# Reading the interface of a minibinder against a DUF3837 protein

The starting design is a 78-residue minibinder that lays two helices against a mostly helical surface of its target, a DUF3837 domain-containing protein from Cyclophyllidea.

Target sequence, possibly one domain of the full protein: MLSVDRTPEHPDRVASLVIDSVFIAYTGVLRRRLDDKAEIKRKYELLLKIYEEDRVSSIKDAIRRYKAAGRAALESWLEYAAEPKPDPSELLRSAGFSPEALDLEPPDQ

Starting binder sequence: SPITRRWFEVIKETIIMGNGALALFKAKGAEKSPKGRRLARILRDFANDAIETLKKYYPDSPEAKEIIKQLKELKKKL

Folding the sequences together gives this model.
């Protein structure tokens, strides 16, 4: 605070102290509002991350269920296929699909 | 995303397997057999779940909309 030059008690010094006090209070309010906004942003980003993880988990579960349905359909197809029955992996490849999609062969052989 | 591509691929493959199996059951006159009815139930449940999930996560994807169309066509055969 400026107190090296001791002016007489008069309106200019009082006004300066009031202005300084208002500035300090105002900047304190702005800093608190910025901190609050940063906290809200962090909370929102965390909720988005939880949502994305739930989405990925749901899709992984759906892949597992759909593979089971596809295997059931393939099994039914092979049951009614004429003898000699084709190899399931070759049947998928002849249709243009990867056997790995239904877990008939490991990936990256 | 790699998981999304994998998911779409599995759905498309399951649709093709389902259509192929249903066509074979029809050709053999086995659509209403216990095995034919089981297959229809499995494929209906698959199609309903896949349509719902595709609309939930990818409502604006042209590829997802095309897959949903194929799933609805599969359901019409059940």
């Amino acid at each position: 605070m400026l107190s090296v030059d001791r002016t007489p008690e008069h309106p200019d010094r009082v006004a300066s102290l009031v202005i300084d006090s208002v500035f300090i209070a105002y900047t304190g309010v702005l800093r608190r509002r910025l901190d609050d906004k940063a906290e809200i942003k962090r909370k929102y980003e965390l909720l988005l991350k939880i949502y994305e993880e739930d989405r990925v988990s749901s899709i992984k579960d759906a892949i597992r269920r759909y593979k089971a349905a596809g295997r059931a359909a393939l099994e039914s197809w092979l049951e009614y296929a004429a003898e000699p029955k084709p190899d399931p992996s070759e049947l998928l490849r002849s249709a243009g699909f990867s056997p790995e999609a239904l877990d008939l062969e490991p990936p990256d052989q | 995303s790699p998981i999304t591509r994998r998911w779409f691929e599995v759905i498309k493959e399951t649709i093709i397997m389902g259509n192929g199996a249903l066509a074979l059951f029809k050709a053999k006159g086995a659509e209403k057999s216990p095995k034919g009815r089981r297959l229809a139930r499995i494929l209906r449940d698959f199609a309903n779940d896949a349509i719902e999930t595709l609309k939930k996560y990818y409502p604006d994807s042209p590829e997802a909309k095309e897959i949903i169309k194929q799933l609805k066509e599969l359901k019409k055969k059940l």

The binder's first helix runs from target Ile59 and Ile63, past Tyr66, to Trp77 and Tyr80, with one edge facing target Leu92 and Phe97. The second helix returns alongside it, covering target Ala73, Ala72 and Ala69 before meeting Tyr66 as well.

All structures and effects described here come from computation, and none was measured experimentally. Each mutant is made from the running best, initially the starting design, and compared with it.

## Ala30Tyr + Asp49Ile

Binder Ala30, in a loop, touches target Tyr80. Asp49, on the binder's second helix, forms a salt bridge with target Arg65 and hydrogen-bonds to Tyr66. The mutant ranks far worse and has no reliable modelled pose. An isoleucine side chain cannot make those polar bonds, and tyrosine may crowd the loop, but the two effects cannot be separated.

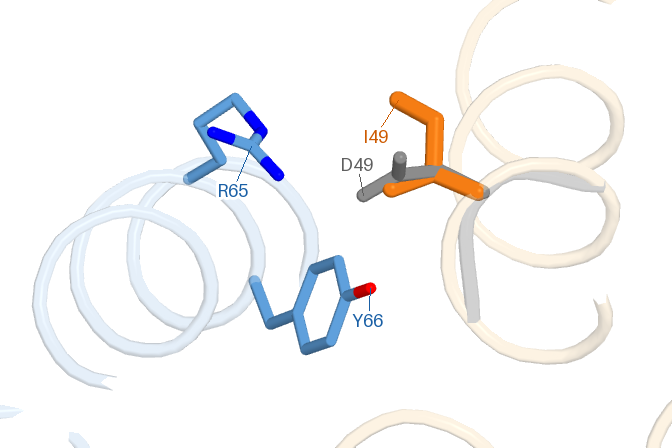
Asp49Ile, overlaid on the earlier pose near target Arg65 and Tyr66, with the old side chain gray, the new one orange and target residues blue. Each close-up shows one of several predicted models, with close polar atoms joined by dashes; only those that persist from model to model count as bonds in the text.

## Ala50Trp

Binder Ala50, also on the second helix, sits against target Tyr66 and hydrogen-bonds to it through the backbone. With tryptophan, predicted binding is greatly reduced. The binder cannot be placed with confidence, probably because the large indole ring has no room.

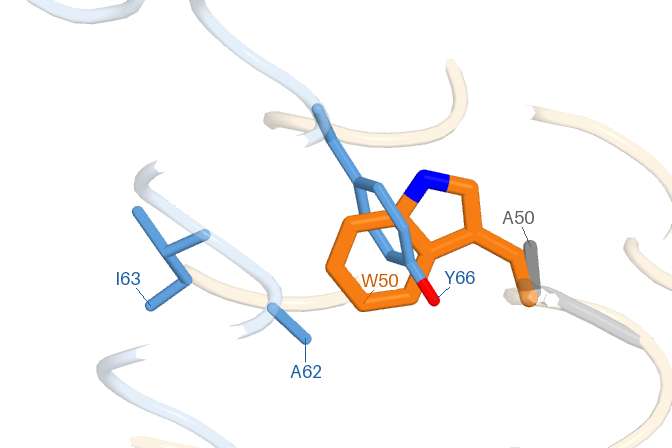
Ala50Trp, overlaid on the earlier pose beside target Ala62, Ile63 and Tyr66.

## Glu13Asn + Asp49Glu

Glu13, on the binder's first helix, touches target Phe97, while binder Asp49 bonds to target Arg65 and Tyr66. This pair is inferior by the score. Asn13 keeps its contact and Glu49 keeps the salt bridge, but the hydrogen bonds to Tyr66 disappear. The longer acid may fit poorly, though neither edit is tested alone.

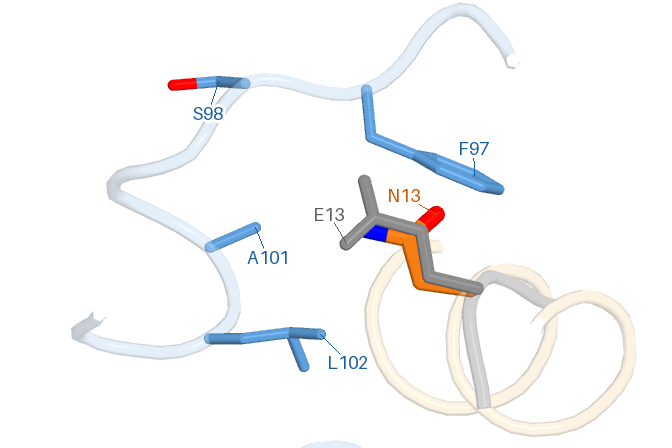
Glu13Asn with target Phe97, Ser98, Ala101 and Leu102.

## Ile42Phe

Binder Ile42 rests on target Ala69 and Ala72. The modelled interface deteriorates sharply with phenylalanine, leaving no dependable pose. Alanines let helices approach closely, so a ring here plausibly forces them apart.

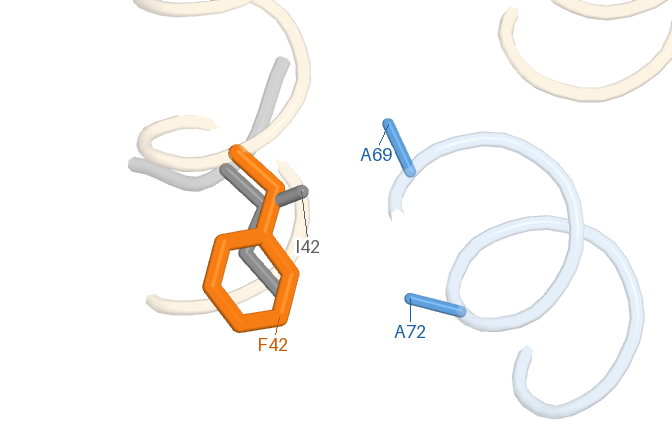
Ile42Phe opposite target Ala69 and Ala72.

## Ile3Val

Near the binder's amino terminus, Ile3 contacts target Lys60 and Ile63. Predicted binding is essentially unchanged. The shorter valine keeps only Lys60, suggesting that contact with Ile63 from this position matters little.

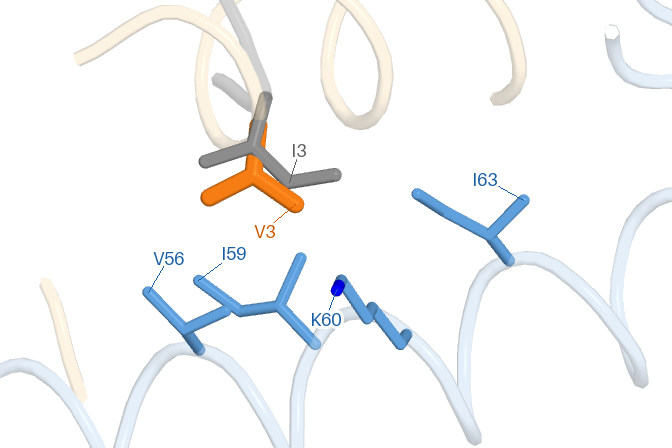
Ile3Val among target Val56, Ile59, Lys60 and Ile63.

## Asp49Gly

This edit removes the binder side chain that links target Arg65 and Tyr66. The mutant is expected to be a much weaker binder, and its placement is uncertain. The lost polar bonds are a likely cause, and glycine may also loosen the helix.

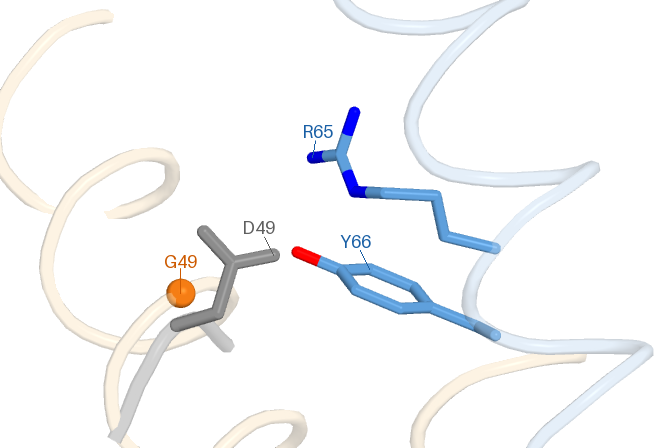
Asp49Gly beside target Arg65 and Tyr66.

## Ala50Ile

A branched side chain replaces the methyl group of binder Ala50, next to target Tyr66. The result ranks far worse, with no convincing pose. Together with the tryptophan mutant, this suggests space for only a small residue.

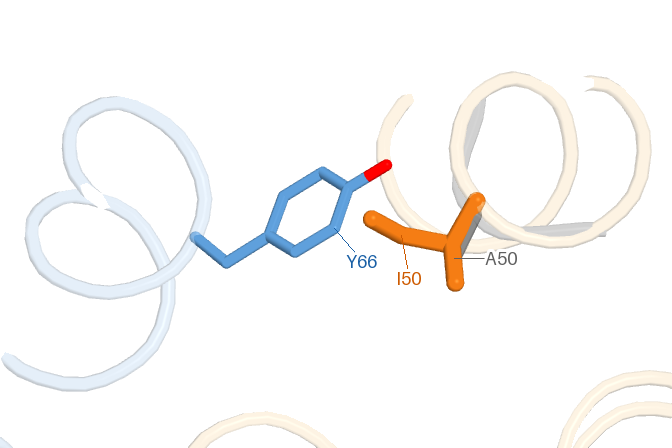
Ala50Ile, overlaid on the earlier pose next to target Tyr66.

## Arg6Met

Binder Arg6, on the first helix, lies against target Ile63 and close to the similarly charged Lys67. Predicted binding is reduced. Methionine retains Ile63 and removes the apparent repulsion, and binder Lys12 gains contact with target Phe97, so the contacts do not explain the loss.

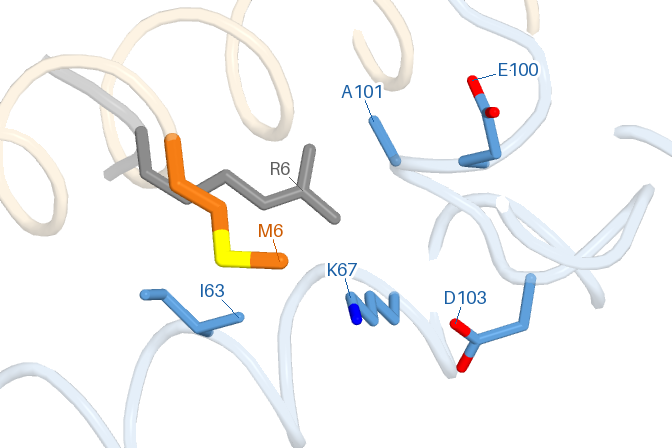
Arg6Met with target Ile63, Lys67, Glu100, Ala101 and Asp103.

## Ile16Phe

From the first helix, binder Ile16 touches only Phe97, in a target loop. The modelled interface improves, and this mutant becomes the running best. Phe16 reaches target Trp77, Leu92 and Ala95 as well as Phe97, apparently filling a hydrophobic pocket that isoleucine leaves partly empty. Binder Lys12 and Leu24 also pick up target Phe97 and Ala81, respectively.

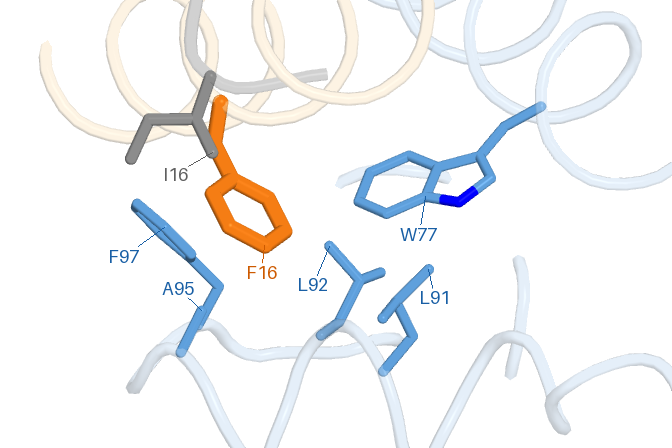
Ile16Phe among target Trp77, Leu91, Leu92, Ala95 and Phe97.

## Met17Leu

The neighboring binder residue, Met17, contacts target Leu74, Trp77, Leu92 and Leu102. Leucine is superior by the score and is carried forward with Phe16. It trades Leu102 for target Gly70, while binder Leu39 loses target Ser76. Being more compact and less flexible than methionine, leucine may settle more easily against the target helix.

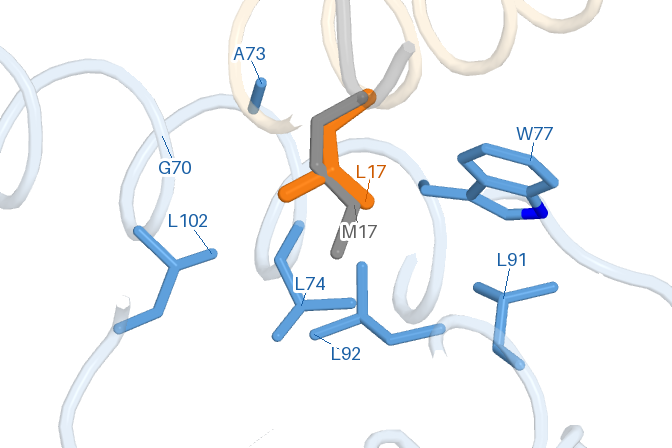
Met17Leu with target Gly70, Leu74, Trp77, Leu92 and Leu102.

## Phe25Ile

Late in the first helix, binder Phe25 touches target Ser76 and Tyr80. The mutant ranks about the same and is not kept. Isoleucine holds on to Tyr80 alone, and binder Leu39 gains target Ala72. An aromatic ring seems dispensable here.

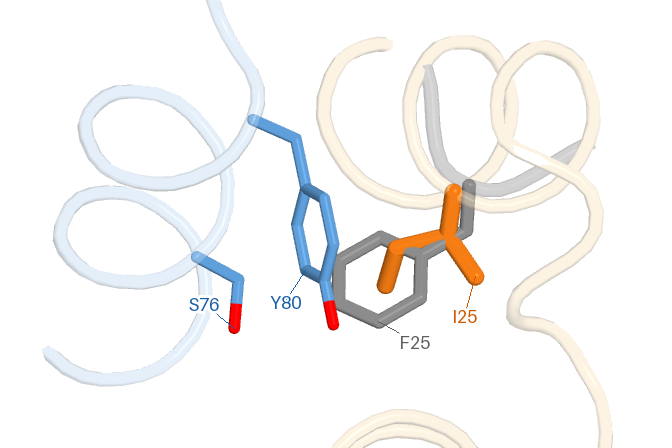
Phe25Ile beside target Ser76 and Tyr80.

## Gly20Ser + Ala21Val

In the first helix, binder Gly20 just grazes target Trp77, and binder Ala21 contacts target Ala73 and Trp77. Predicted binding is sharply reduced. Ser20 remains marginal and Val21 adds target Ser76, but binder Phe16 and Leu17 both lose Trp77. Added bulk from either edit, or both, probably disturbs the packing around that ring.

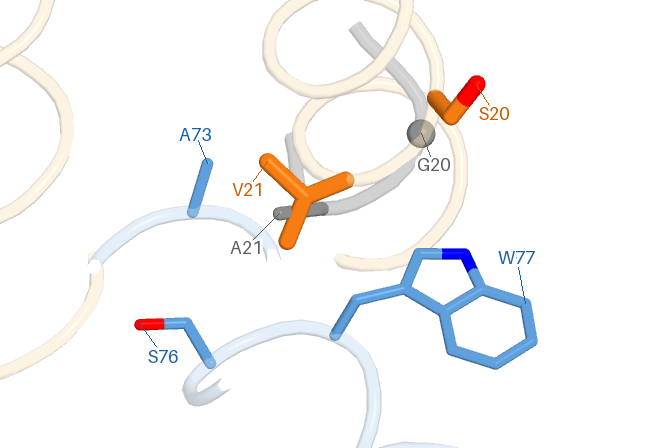
Gly20Ser + Ala21Val with target Ala73, Ser76 and Trp77.

## Arg6Glu

This edit reverses the charge of binder Arg6, which touches target Ile63 near Lys67. Predicted binding is about unchanged, so arginine stays. Glutamate keeps Ile63 and forms a salt bridge with Lys67, and binder Leu39 regains target Ser76. The new ion pair may bring little because water competes for both charges.

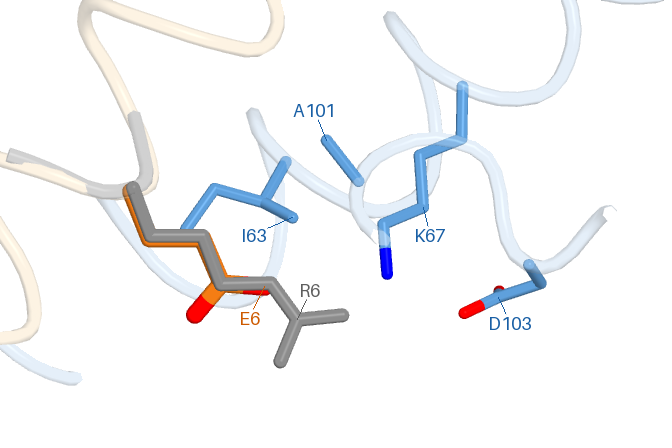
Arg6Glu with target Ile63, Lys67, Ala101 and Asp103.

## Phe16Leu

Binder Phe16 spans target Trp77, Leu92, Ala95 and Phe97. The leucine mutant is expected to be a weaker binder. It reaches only Ala95 and Phe97, although binder Leu39 recovers target Ser76. Like isoleucine, leucine seems too small to fill the pocket.

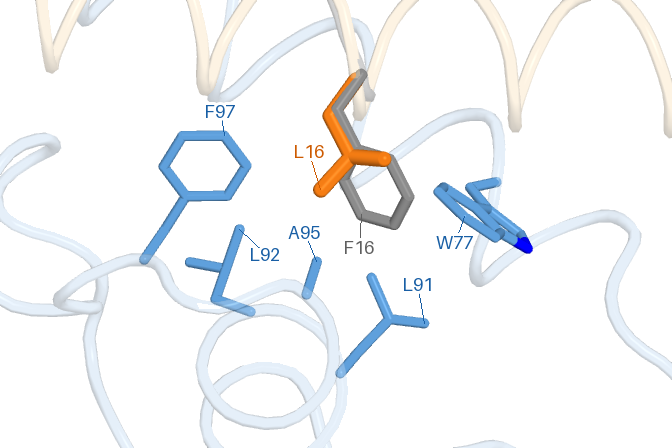
Phe16Leu among target Trp77, Leu91, Leu92, Ala95 and Phe97.

## Lys35Ala

Early in the second helix, binder Lys35 forms a salt bridge with target Glu79. The mutant is roughly level by the score and is not retained. Alanine loses the bridge and only brushes target Tyr80, while binder Leu39 regains target Ser76. This peripheral ion pair appears to contribute little.

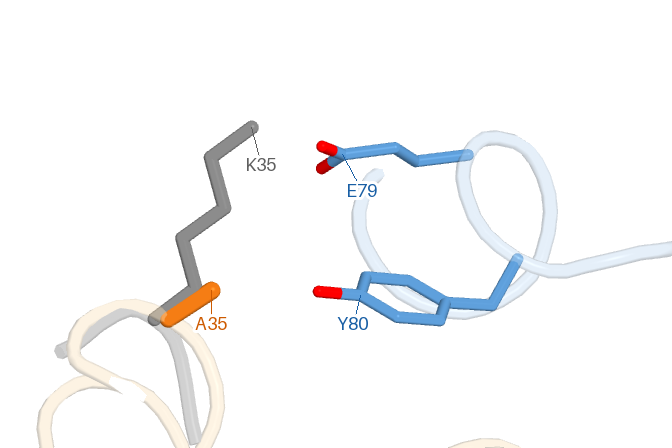
Lys35Ala near target Glu79 and Tyr80.

## Phe16Arg

Arginine replaces the binder ring that contacts target Trp77, Leu92, Ala95 and Phe97. The modelled interface deteriorates severely. Arg16 merely skims target Ala95 and Gly96. Binder Lys12 loses target Phe97 and binder Thr14 loses target Gly70, and new contacts from binder Leu17 and Leu39 do not compensate. A charged group is probably too costly to bury in this pocket.

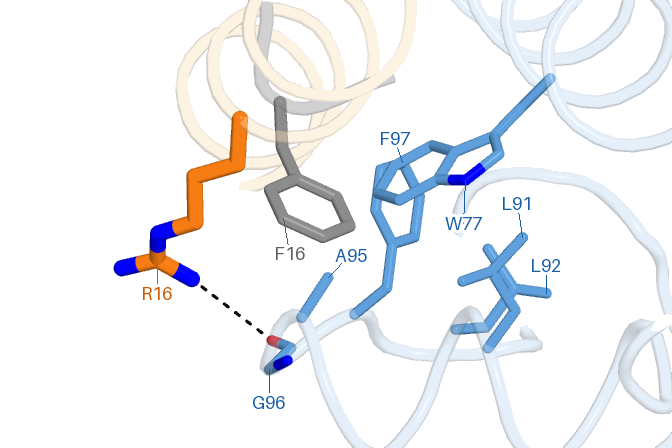
Phe16Arg with target Trp77, Leu92, Ala95, Gly96 and Phe97.

## Glu9Asp + Leu39Met

Binder Glu9 lightly touches target Phe97, Ser98 and Ala101, while binder Leu39 rests on target Ala73. The pair ranks about the same, leaving the running best in place. Asp9 makes no consistent contact. Met39 adds target Ala72, but binder Ile42 loses it and binder Ala21 loses target Trp77, so gains and losses may cancel.

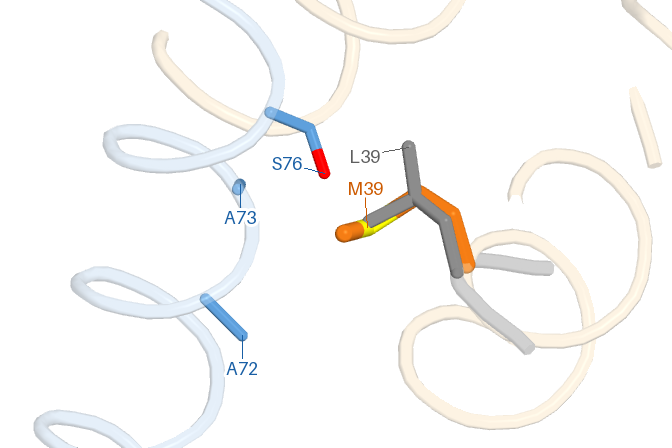
Leu39Met opposite target Ala72, Ala73 and Ser76.

## Trp7Leu + Glu13Val

On the first helix, binder Trp7 contacts target Ile59, Ile63 and Tyr66, and binder Glu13 touches target Phe97. The mutant is expected to be a stronger binder and becomes the running best. Leu7 keeps the same partners, while Val13 adds target Leu92 and Leu102.

Elsewhere, binder Ile3 shifts from target Ile63 to Val56 and Ile59, and binder Arg6 gains a salt bridge with target Asp103. Binder Ala21 loses target Ala73, and binder Tyr58 loses its hydrogen bond to target Arg55. Valine plausibly suits its nonpolar surroundings better than glutamate, but neither edit can be credited alone.

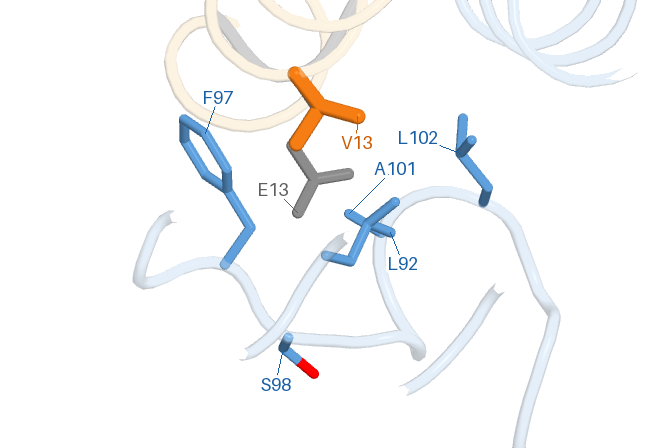
Glu13Val with target Leu92, Phe97, Ser98, Ala101 and Leu102.

## The combined edits and what the target favors

The best design overall carries Trp7Leu + Glu13Val + Ile16Phe + Met17Leu. It ranks far better than the start, and its interface is predicted with confidence.

Final binder sequence: SPITRRLFEVIKVTIFLGNGALALFKAKGAEKSPKGRRLARILRDFANDAIETLKKYYPDSPEAKEIIKQLKELKKKL

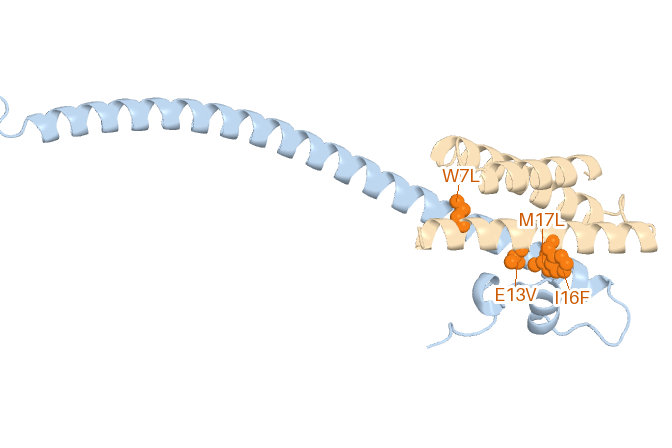
The final complex, with the target pale blue, the binder pale orange and the side chains that differ from the start as orange spheres.

The predictions favor nonpolar side chains in the patch around target Trp77, Leu92 and Phe97: phenylalanine at binder position 16 and leucine at 17. Valine at 13 is favored together with leucine at 7, which faces target Ile59, Ile63 and Tyr66. At position 16, smaller aliphatic residues do worse and arginine much worse.

Around target Arg65 and Tyr66, the models prefer aspartate at binder position 49 and a small alanine at 50. Over target Ala69 and Ala72, they prefer isoleucine at 42 to an aromatic ring. Binder positions 3, 25 and 35 tolerate the smaller residues tried, and adding or removing a peripheral salt bridge can leave predicted binding unchanged. The main thing to avoid is extra bulk where the helices appear to meet closely: at binder position 42, at 50, and at 20 and 21 together.